Engineer: The target is an SsgA family sporulation/cell division regulator from an Actinomycetota bacterium.

Target sequence: MSSSGAEVTQVVSTTLVGRDEIVAAQFIFRCDDPFAVSAVFTAGGTQVLWTFARELLRDGLYAPAGGGDVMVAPAGRGRVTLTLSSASGVAMLACDGADLAIFVQRVYAAVPEGEESTGMAMDRFLADIA

Starting binder: SKRKIKLKDLPAWLKQVLGYYFPEFGEFFRTPGYNLPKERVEELGEELIERMKKRGISFEELREYLLELIKEEDPEIYEYIMNR

Backbone model:
Amino acid sequence: MSSSGAEVTQVVSTTLVGRDEIVAAQFIFRCDDPFAVSAVFTAGGTQVLWTFARELLRDGLYAPAGGGDVMVAPAGRGRVTLTLSSASGVAMLACDGADLAIFVQRVYAAVPEGEESTGMAMDRFLADIA
Amino acid sequence: SKRKIKLKDLPAWLKQVLGYYFPEFGEFFRTPGYNLPKERVEELGEELIERMKKRGISFEELREYLLELIKEEDPEIYEYIMNR
């Protein structure tokens, strides 16, 4: 696989559970960070970035997944819940399941499981150290 | 002495590996929702060290590079580290 430097992004329809508020959500995958996905959430002009294992998102589409600060689970009616825990509290986000499924499909098409590459990123990092 | 690499450019797996070898920098490299298995972190760490050896980069040179990155990105963490 030679998709080094490629990026997959997806806007995901998202709302904050417990409040009638739409949250702008963009999910991001970088081929040189192949074990992780990121989500940027924007509400009220404030941006929050979360990064977590890509397997968590894949698995959470079908059954509750997680064991730490990020939990992903199906929530019925074609939605998927992300539960984000921090020192300032817990947020639950209801994401459109179809949008997430498209993102996950594109992520694993870009870098299939078992084809994750780290060597080029290591070399790039070390080259910056004089 | 401007660095080209920013914290946001570091892959999450690399941050976890760096935090493993430099626990004193752990808060700077922390990614709360992300945690590779220990065996995977150790495997990646061994590969990084092997590549460092081939380039003649010492553990202390890496540490100094990381301190400069921390100073640029999070001066409060930098001050905490330097004044402990």

Every structure and binding outcome here is a computed prediction, not an assay result.

How does changing the binder's Lys8 to Gln, Ala12 to Val, Arg30 to Lys and Leu62 to Ala alter the interaction?

Analyst: The predicted interaction is diminished. Lys30 drops the salt bridge that arginine makes with target Asp69, while Ala62 and the binder's Ile5 lose contact with target Phe125. Val12 keeps the backbone hydrogen bond to target Asp33. Thinner cover over the aromatic ring may matter, though no substitution is isolated.

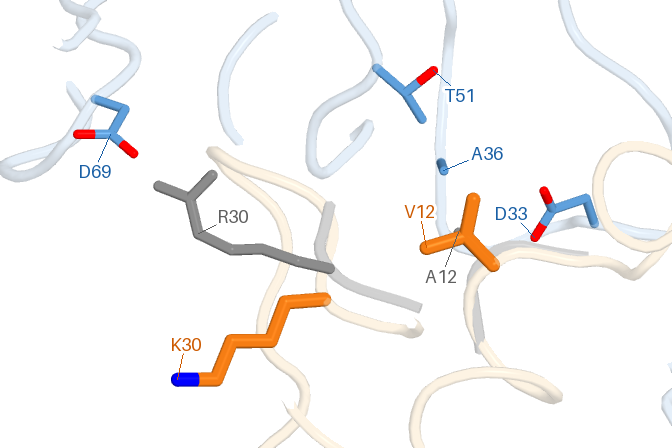
Ala12 to Val and Arg30 to Lys, with old side chains gray, new ones orange, and target Asp33 and Asp69 among the blue residues. Here and below, any dashes link polar atoms that lie close in one sampled model; only those that persist from model to model count as bonds in the text.

Engineer: Suppose someone swaps Leu14 to Phe and Arg51 to Lys. Is that an upgrade?

Analyst: No, a large predicted downgrade. Phe14, in the binder's first helix, reaches target Met122 as well as Phe125, but binder Leu18 loses Phe125. Lys51 preserves the salt bridge to target Asp123. These modest shifts don't explain such a drop.

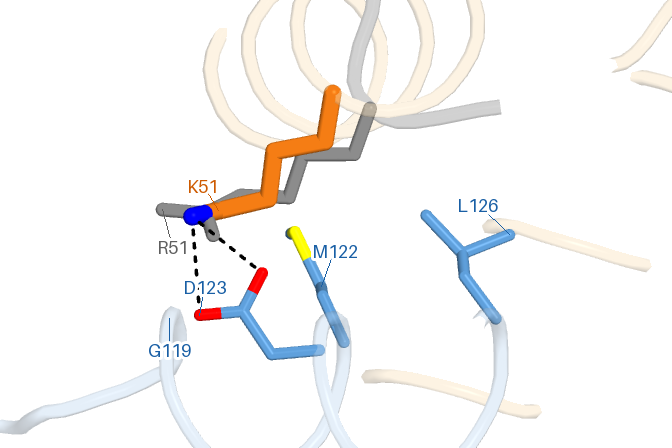
Arg51 to Lys beside target Gly119, Met122, Asp123 and Leu126.

Engineer: True or false: against the best design so far, Arg3 to Asn, Leu18 to Ile, Arg30 to Leu and Ile57 to Val together favor binding.

Analyst: False; predicted binding is about unchanged. Leu30 gives up the bridge to target Asp69, Ile18 only grazes target Phe125, and the shorter Val57 keeps target Ile129 but not Leu126. These contacts may be dispensable, or offset by a new backbone hydrogen bond between binder Gly33 and target Ala53.

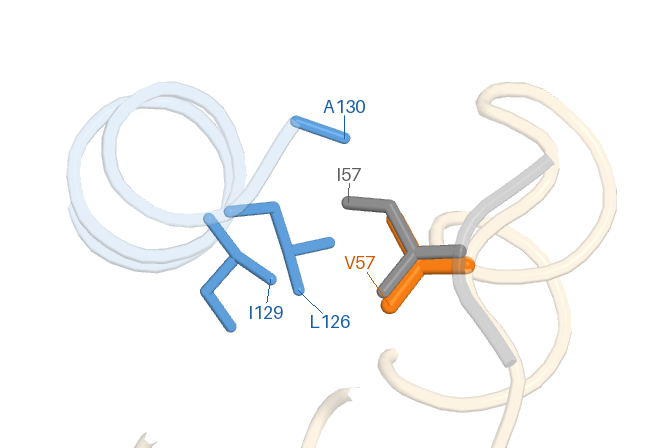
Ile57 to Val near target Leu126 and Ile129.

Engineer: Would Lys4 to His, Leu36 to Ile, Glu47 to Lys and Leu48 to Met make it bind any differently?

Analyst: No, essentially no differently in the model. Ile36 still meets target Phe35, and Lys47 and Met48 still lie against target Met122, although position 48 loses target Leu126. Similarly sized hydrophobic side chains seem tolerated here.

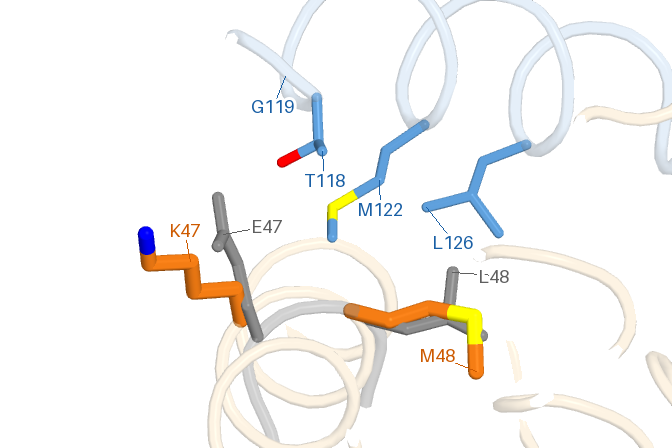
Leu48 to Met and Glu47 to Lys around target Met122 and Leu126.

Engineer: What do Leu44 to Gly, Leu48 to Ile, Glu61 to Arg and Leu66 to Glu do to the interaction?

Analyst: They weaken it, by prediction. In the binder's second helix, Gly44 loses leucine's packing against target Thr118 and Met122, and Ile48 shifts from Met122 toward target Phe125. Arg61 adds a hydrogen bond to the backbone of target Ile129. Exposing Met122 may outweigh that, and glycine also tends to destabilize helices.

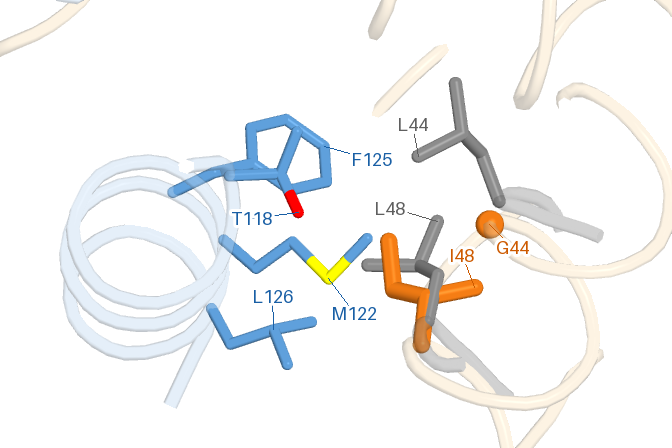
Leu48 to Ile and Leu44 to Gly facing target Thr118, Met122, Phe125 and Leu126.

Engineer: Would Arg3 to Asp, Trp13 to Val, Pro32 to Ala and Arg51 to Val be an upgrade?

Analyst: No, a computed downgrade. Binder Trp13 spans target Phe35, Thr118, Ala121 and Met122 and hydrogen bonds to the backbone of target Asp32. Valine bonds to target Asp33 instead but cannot reach Ala121 or Met122. Val51 also forfeits the salt bridge to target Asp123, so either loss could contribute.

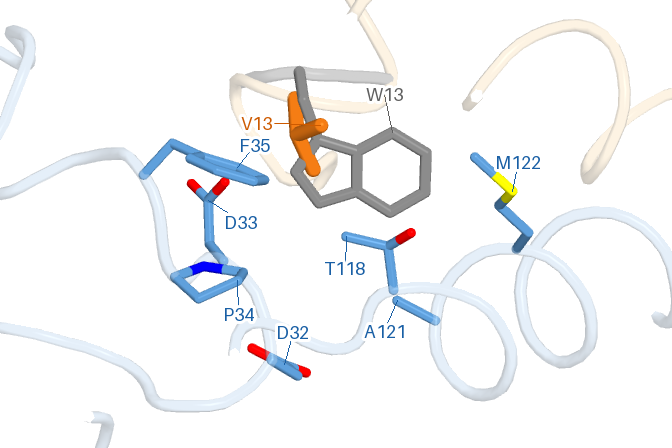
Trp13 to Val among target Asp32, Asp33, Phe35, Thr118, Ala121 and Met122.

Engineer: True or false: Asp9 to Ile, Leu14 to Phe, Tyr34 to Lys and Arg40 to Asn favor binding.

Analyst: False; they are predicted to disfavor it. The binder's Tyr34 rests its ring on target Phe35, Ala36, Phe52 and Ala53, whereas Lys34 finds no lasting partner. Nearby binder residues Arg30 and Thr31 also let go. A flexible, charged side chain probably suits this nonpolar patch poorly.

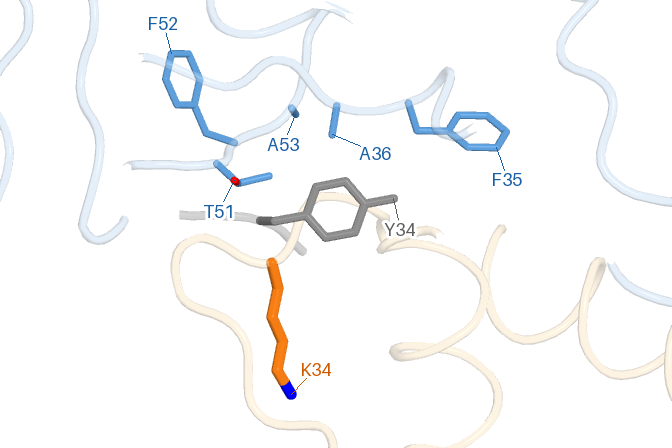
Tyr34 to Lys by target Phe35, Ala36, Phe52 and Ala53.

Engineer: Would Leu10 to Asp with Leu14 to Phe change binding?

Analyst: Yes, it is predicted to be much weaker. Phe14 still touches target Phe125, but Asp10 hardly does, and binder Ile5 and Leu18 both lose it. Placing a carboxylate in this hydrophobic cluster is plausibly costly, despite a new salt bridge from binder Arg40 to target Glu55.

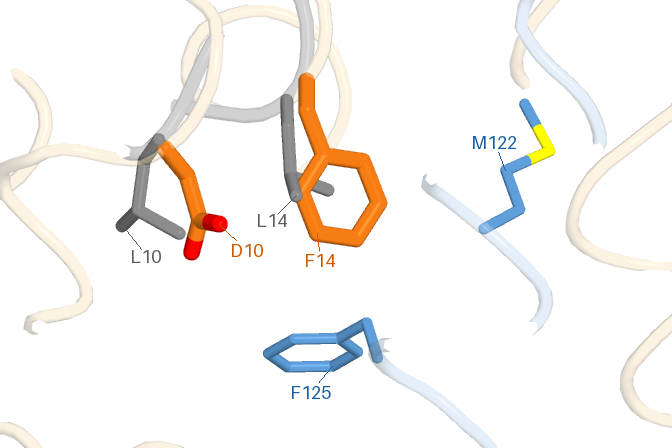
Leu14 to Phe and Leu10 to Asp near target Met122 and Phe125.

Engineer: How does Leu14 to Phe with Leu69 to Gln alter the interaction?

Analyst: The modelled interaction is diminished. Position 69 has no stable target contact either way. Phe14 adds target Met122, while binder Ile5 and Leu18 come off target Phe125. The ring may displace its neighbors in this setting, though Gln69 could also affect the binder's fold.

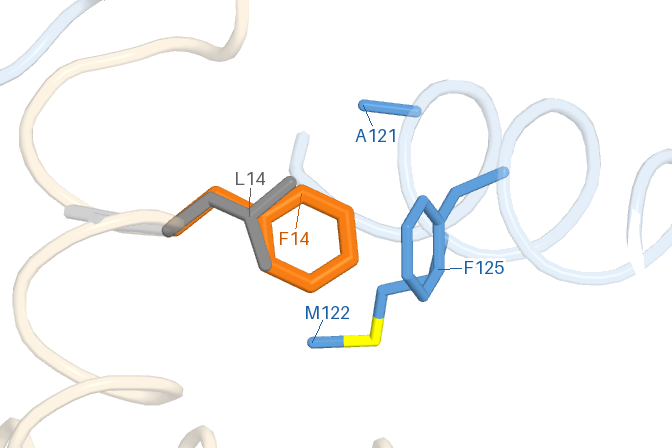
Leu14 to Phe alongside target Ala121, Met122 and Phe125.

Engineer: Suppose we take Leu14 to Asp and Glu47 to Phe. An upgrade?

Analyst: No, a steep downgrade in the prediction. Asp14 trades target Phe125 for Met122, binder Leu10 also loses Phe125, and Phe47 abandons glutamate's contact with Met122. As at position 10, a charge against nonpolar surface is a likely culprit.

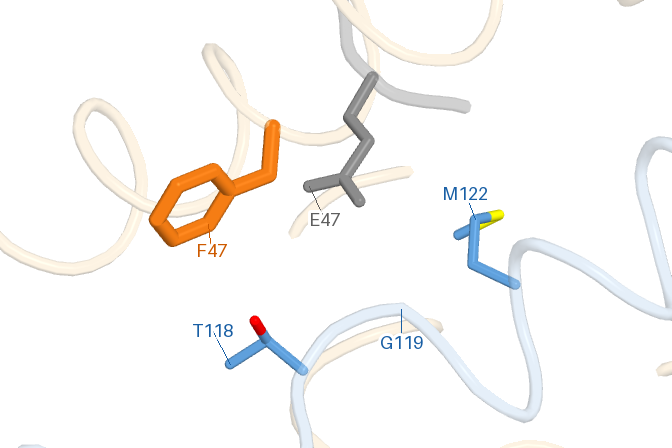
Glu47 to Phe near target Thr118, Gly119 and Met122.

Engineer: True or false: Ala12 to Phe, Leu18 to Ile, Ile57 to Pro and Leu62 to Phe favor binding.

Analyst: False; computed binding is weaker. Phe12 spreads over target Phe35, Ala36, Phe52 and Ala53, while binder Tyr34 loses Phe35 and Ala36, suggesting the rings compete for one patch. Ile18 leaves target Phe125, whereas Pro57 and Phe62 retain their predecessors' contacts.

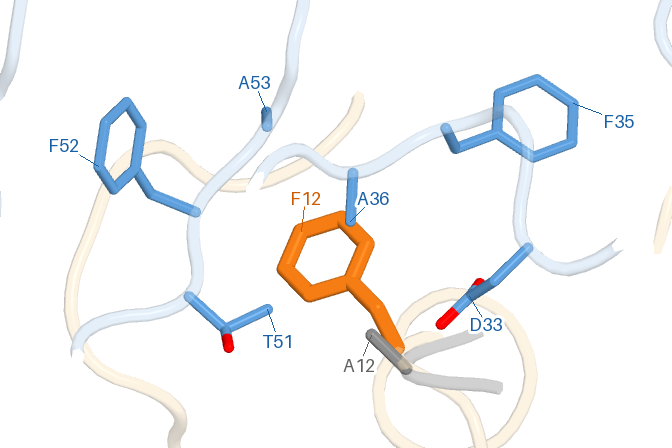
Ala12 to Phe beside target Asp33, Phe35, Ala36, Phe52 and Ala53.

Engineer: Would Arg3 to Phe, Leu14 to Phe, Tyr34 to Phe and Arg51 to Lys leave it binding any differently?

Analyst: Yes, more strongly by prediction, making this the best design so far, and all four carry forward. Phe34 keeps tyrosine's nonpolar partners and adds a backbone hydrogen bond to target Thr51. Phe14 covers target Ala121, Met122 and Phe125, and Lys51 still bridges to target Asp123. Phe14 with Lys51 alone fares far worse, so the reversal depends on Phe3, Phe34 or both. Phe34 is the likelier contributor, since Phe3 has no persistent target contact.

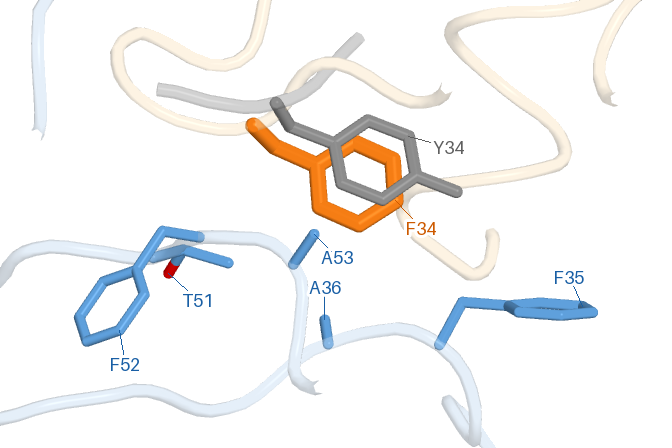
Tyr34 to Phe against target Phe35, Ala36, Thr51, Phe52 and Ala53.

Engineer: From that design, what do Thr31 to Ile and Glu43 to Lys do?

Analyst: They enhance the predicted interaction, and both stay in the new best design so far. Ile31 sits against target Thr51, as threonine does, and position 43 remains off the interface. The contacts don't explain the gain, though a more hydrophobic fit or added positive charge toward this acidic target might.

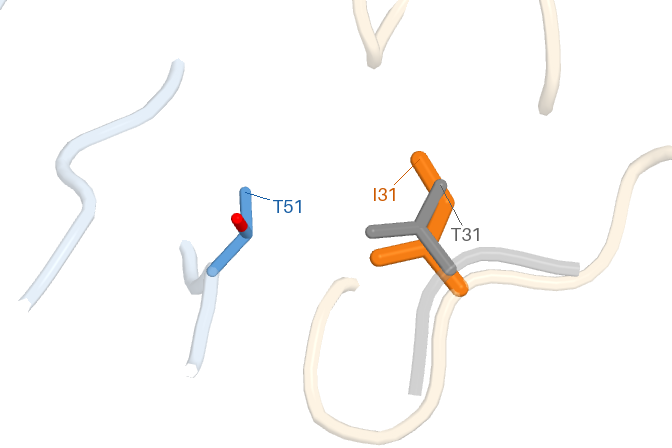
Thr31 to Ile next to target Thr51.

Engineer: Is swapping Asp9 to Thr, Ala12 to Asp, Gly33 to Asn and Leu36 to Met an upgrade?

Analyst: No, a predicted downgrade. Asn33 gains target Trp50 and Val70 and a hydrogen bond to target Asp69, and Met36 keeps target Phe35. But Asp12 puts a negative charge beside target Asp33, and binder Ile31 loses target Thr51. Repulsion and a disturbed loop could outweigh the gains.

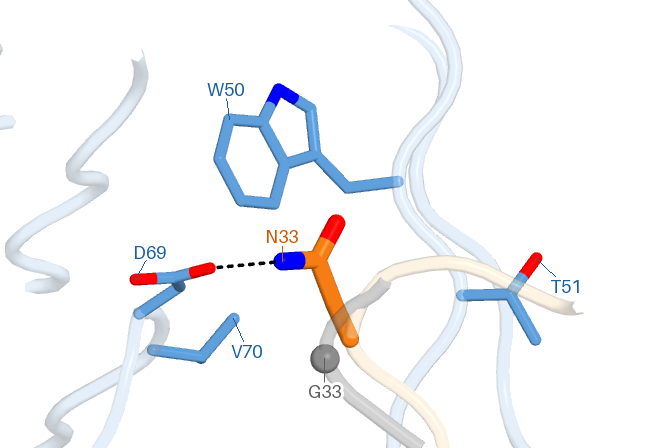
Gly33 to Asn near target Trp50, Asp69 and Val70.

Engineer: True or false: Arg40 to Phe, Lys51 to Asn, Met52 to Ile and Arg55 to Leu favor binding over the best design so far.

Analyst: False; the model has them disfavoring it. Phe40 keeps target Phe35, and Asn51, Ile52 and Leu55 all touch target Leu126. However, neither 51 nor 55 now forms a salt bridge with target Asp123, which suggests that hydrophobic contact cannot replace this charge pairing.

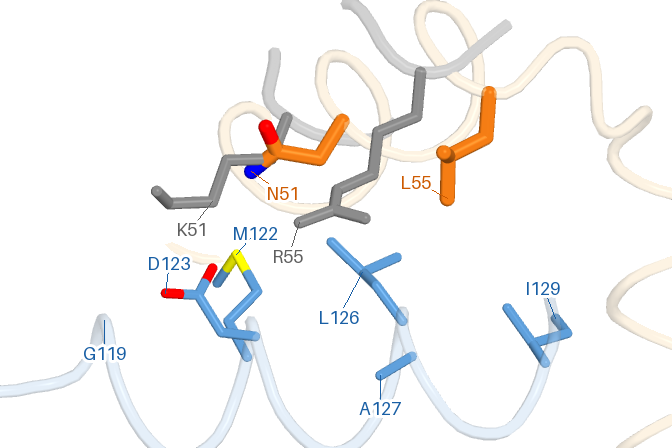
Lys51 to Asn and Arg55 to Leu facing target Asp123 and Leu126.

Engineer: Would it bind any differently with Leu48 to Tyr and Arg55 to Glu?

Analyst: Yes, far more weakly, as computed. Tyr48 retains target Met122 and Leu126, but brings bulk and a hydroxyl to a nonpolar site. Glu55 replaces a salt bridge to target Asp123 with a like charge. Crowding and repulsion are both plausible, and this step cannot separate them.

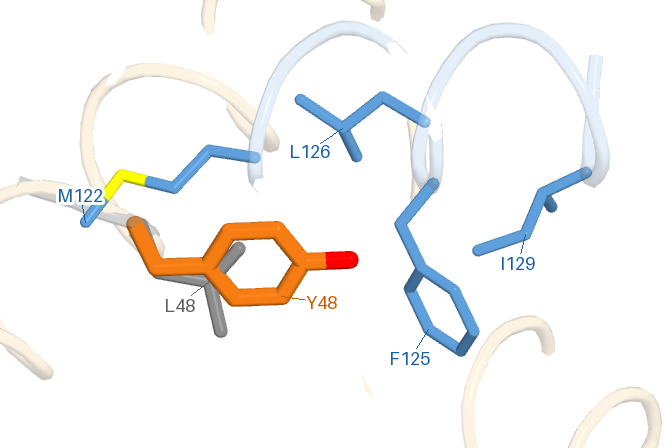
Leu48 to Tyr near target Met122 and Leu126.

Engineer: How do Leu10 to Arg, Phe34 to Met, Leu44 to Tyr and Arg55 to His alter the interaction?

Analyst: The predicted interaction is greatly diminished. Met34 loses target Phe52 and Ala53, and His55 offers target Asp123 a hydrogen bond in place of a salt bridge. Arg10 gains a bridge to target Asp128 but brings charge beside target Phe125, while Tyr44 adds target Phe35. The additions apparently fail to compensate.

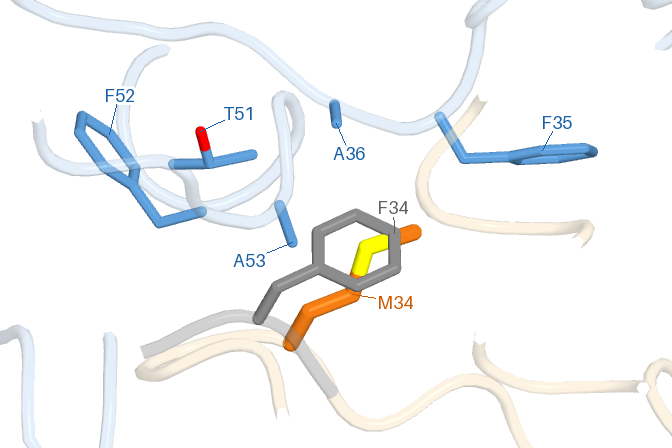
Phe34 to Met by target Phe35, Ala36, Phe52 and Ala53.

Engineer: Suppose someone changes Ala12 to Tyr and Phe14 to Val. Is that an upgrade?

Analyst: No, the model rates it a downgrade. Val14 loses target Ala121, Met122 and Phe125, probably because it is too short, although binder Leu18 regains Phe125. Tyr12 reaches target Ala36 and Thr51, while binder Ile31 loses Thr51, again suggesting that a large residue at 12 displaces others.

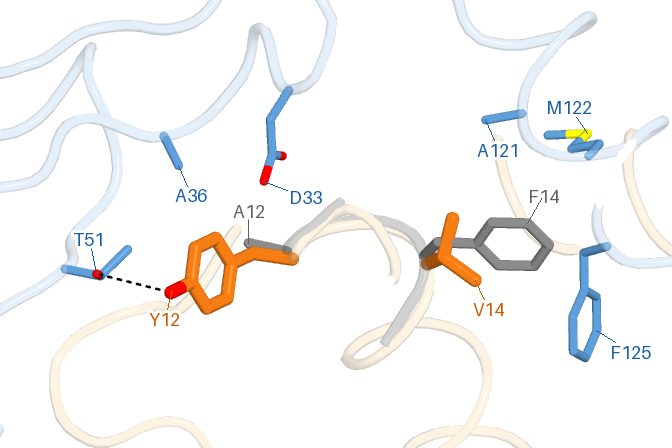
Ala12 to Tyr and Phe14 to Val with target Ala36, Thr51, Ala121, Met122 and Phe125.

Engineer: True or false: Arg40 to Tyr with Leu44 to Pro favors binding.

Analyst: False; weaker binding is expected. Tyr40 maintains contact with target Phe35, but Pro44 only brushes target Thr118, which leucine sits against. Proline also lacks the backbone hydrogen that a helix needs, so it may distort the binder's second helix.

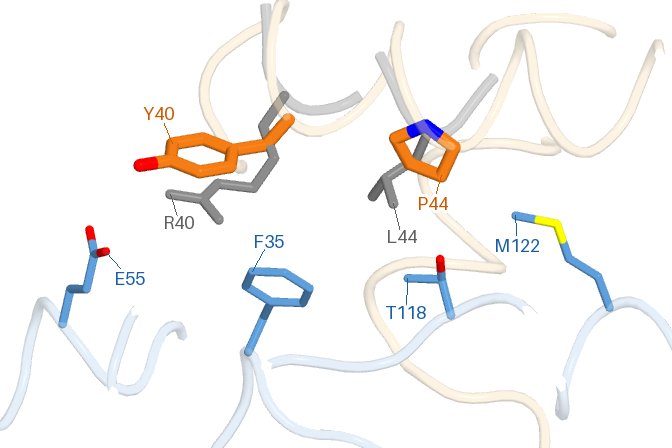
Arg40 to Tyr and Leu44 to Pro near target Phe35, Thr118 and Met122.

Engineer: Which design comes out best overall?

Analyst: The one carrying Arg3 to Phe, Leu14 to Phe, Thr31 to Ile, Tyr34 to Phe, Glu43 to Lys and Arg51 to Lys. It is predicted to bind better than the start, with a confidently modelled interface.

Final binder: SKFKIKLKDLPAWFKQVLGYYFPEFGEFFRIPGFNLPKERVEKLGEELIEKMKKRGISFEELREYLLELIKEEDPEIYEYIMNR

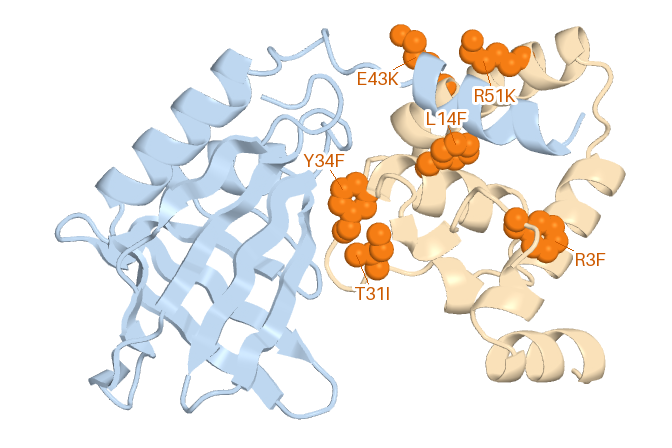
The final complex, with the target pale blue, the binder pale orange and side chains that differ from the start as orange spheres.

Engineer: What does this target want from a binder?

Analyst: The predictions favor hydrophobic cover along the target helix bearing Met122, Phe125, Leu126 and Ile129. Binder Ile5, Leu10, Phe14, Leu62, Tyr65 and Leu66 surround Phe125, while Leu48, Met52 and Ile57 cover Leu126. Binder Trp13 links that helix to target Phe35, and Leu44 covers target Thr118. The predictions also favor an aromatic ring at binder position 34 over target Phe35, Ala36, Phe52 and Ala53, a small residue at 12, and positive side chains at 51 and 55 for target Asp123.

They disfavor designs with charges at 10, 14 or 34, acids at 12 or 55, valine at 13 or 14, and glycine or proline at 44. Because substitutions come in groups, these preferences are inferences, and context matters: Phe14 accompanies a predicted improvement only alongside Phe3, Phe34 and Lys51.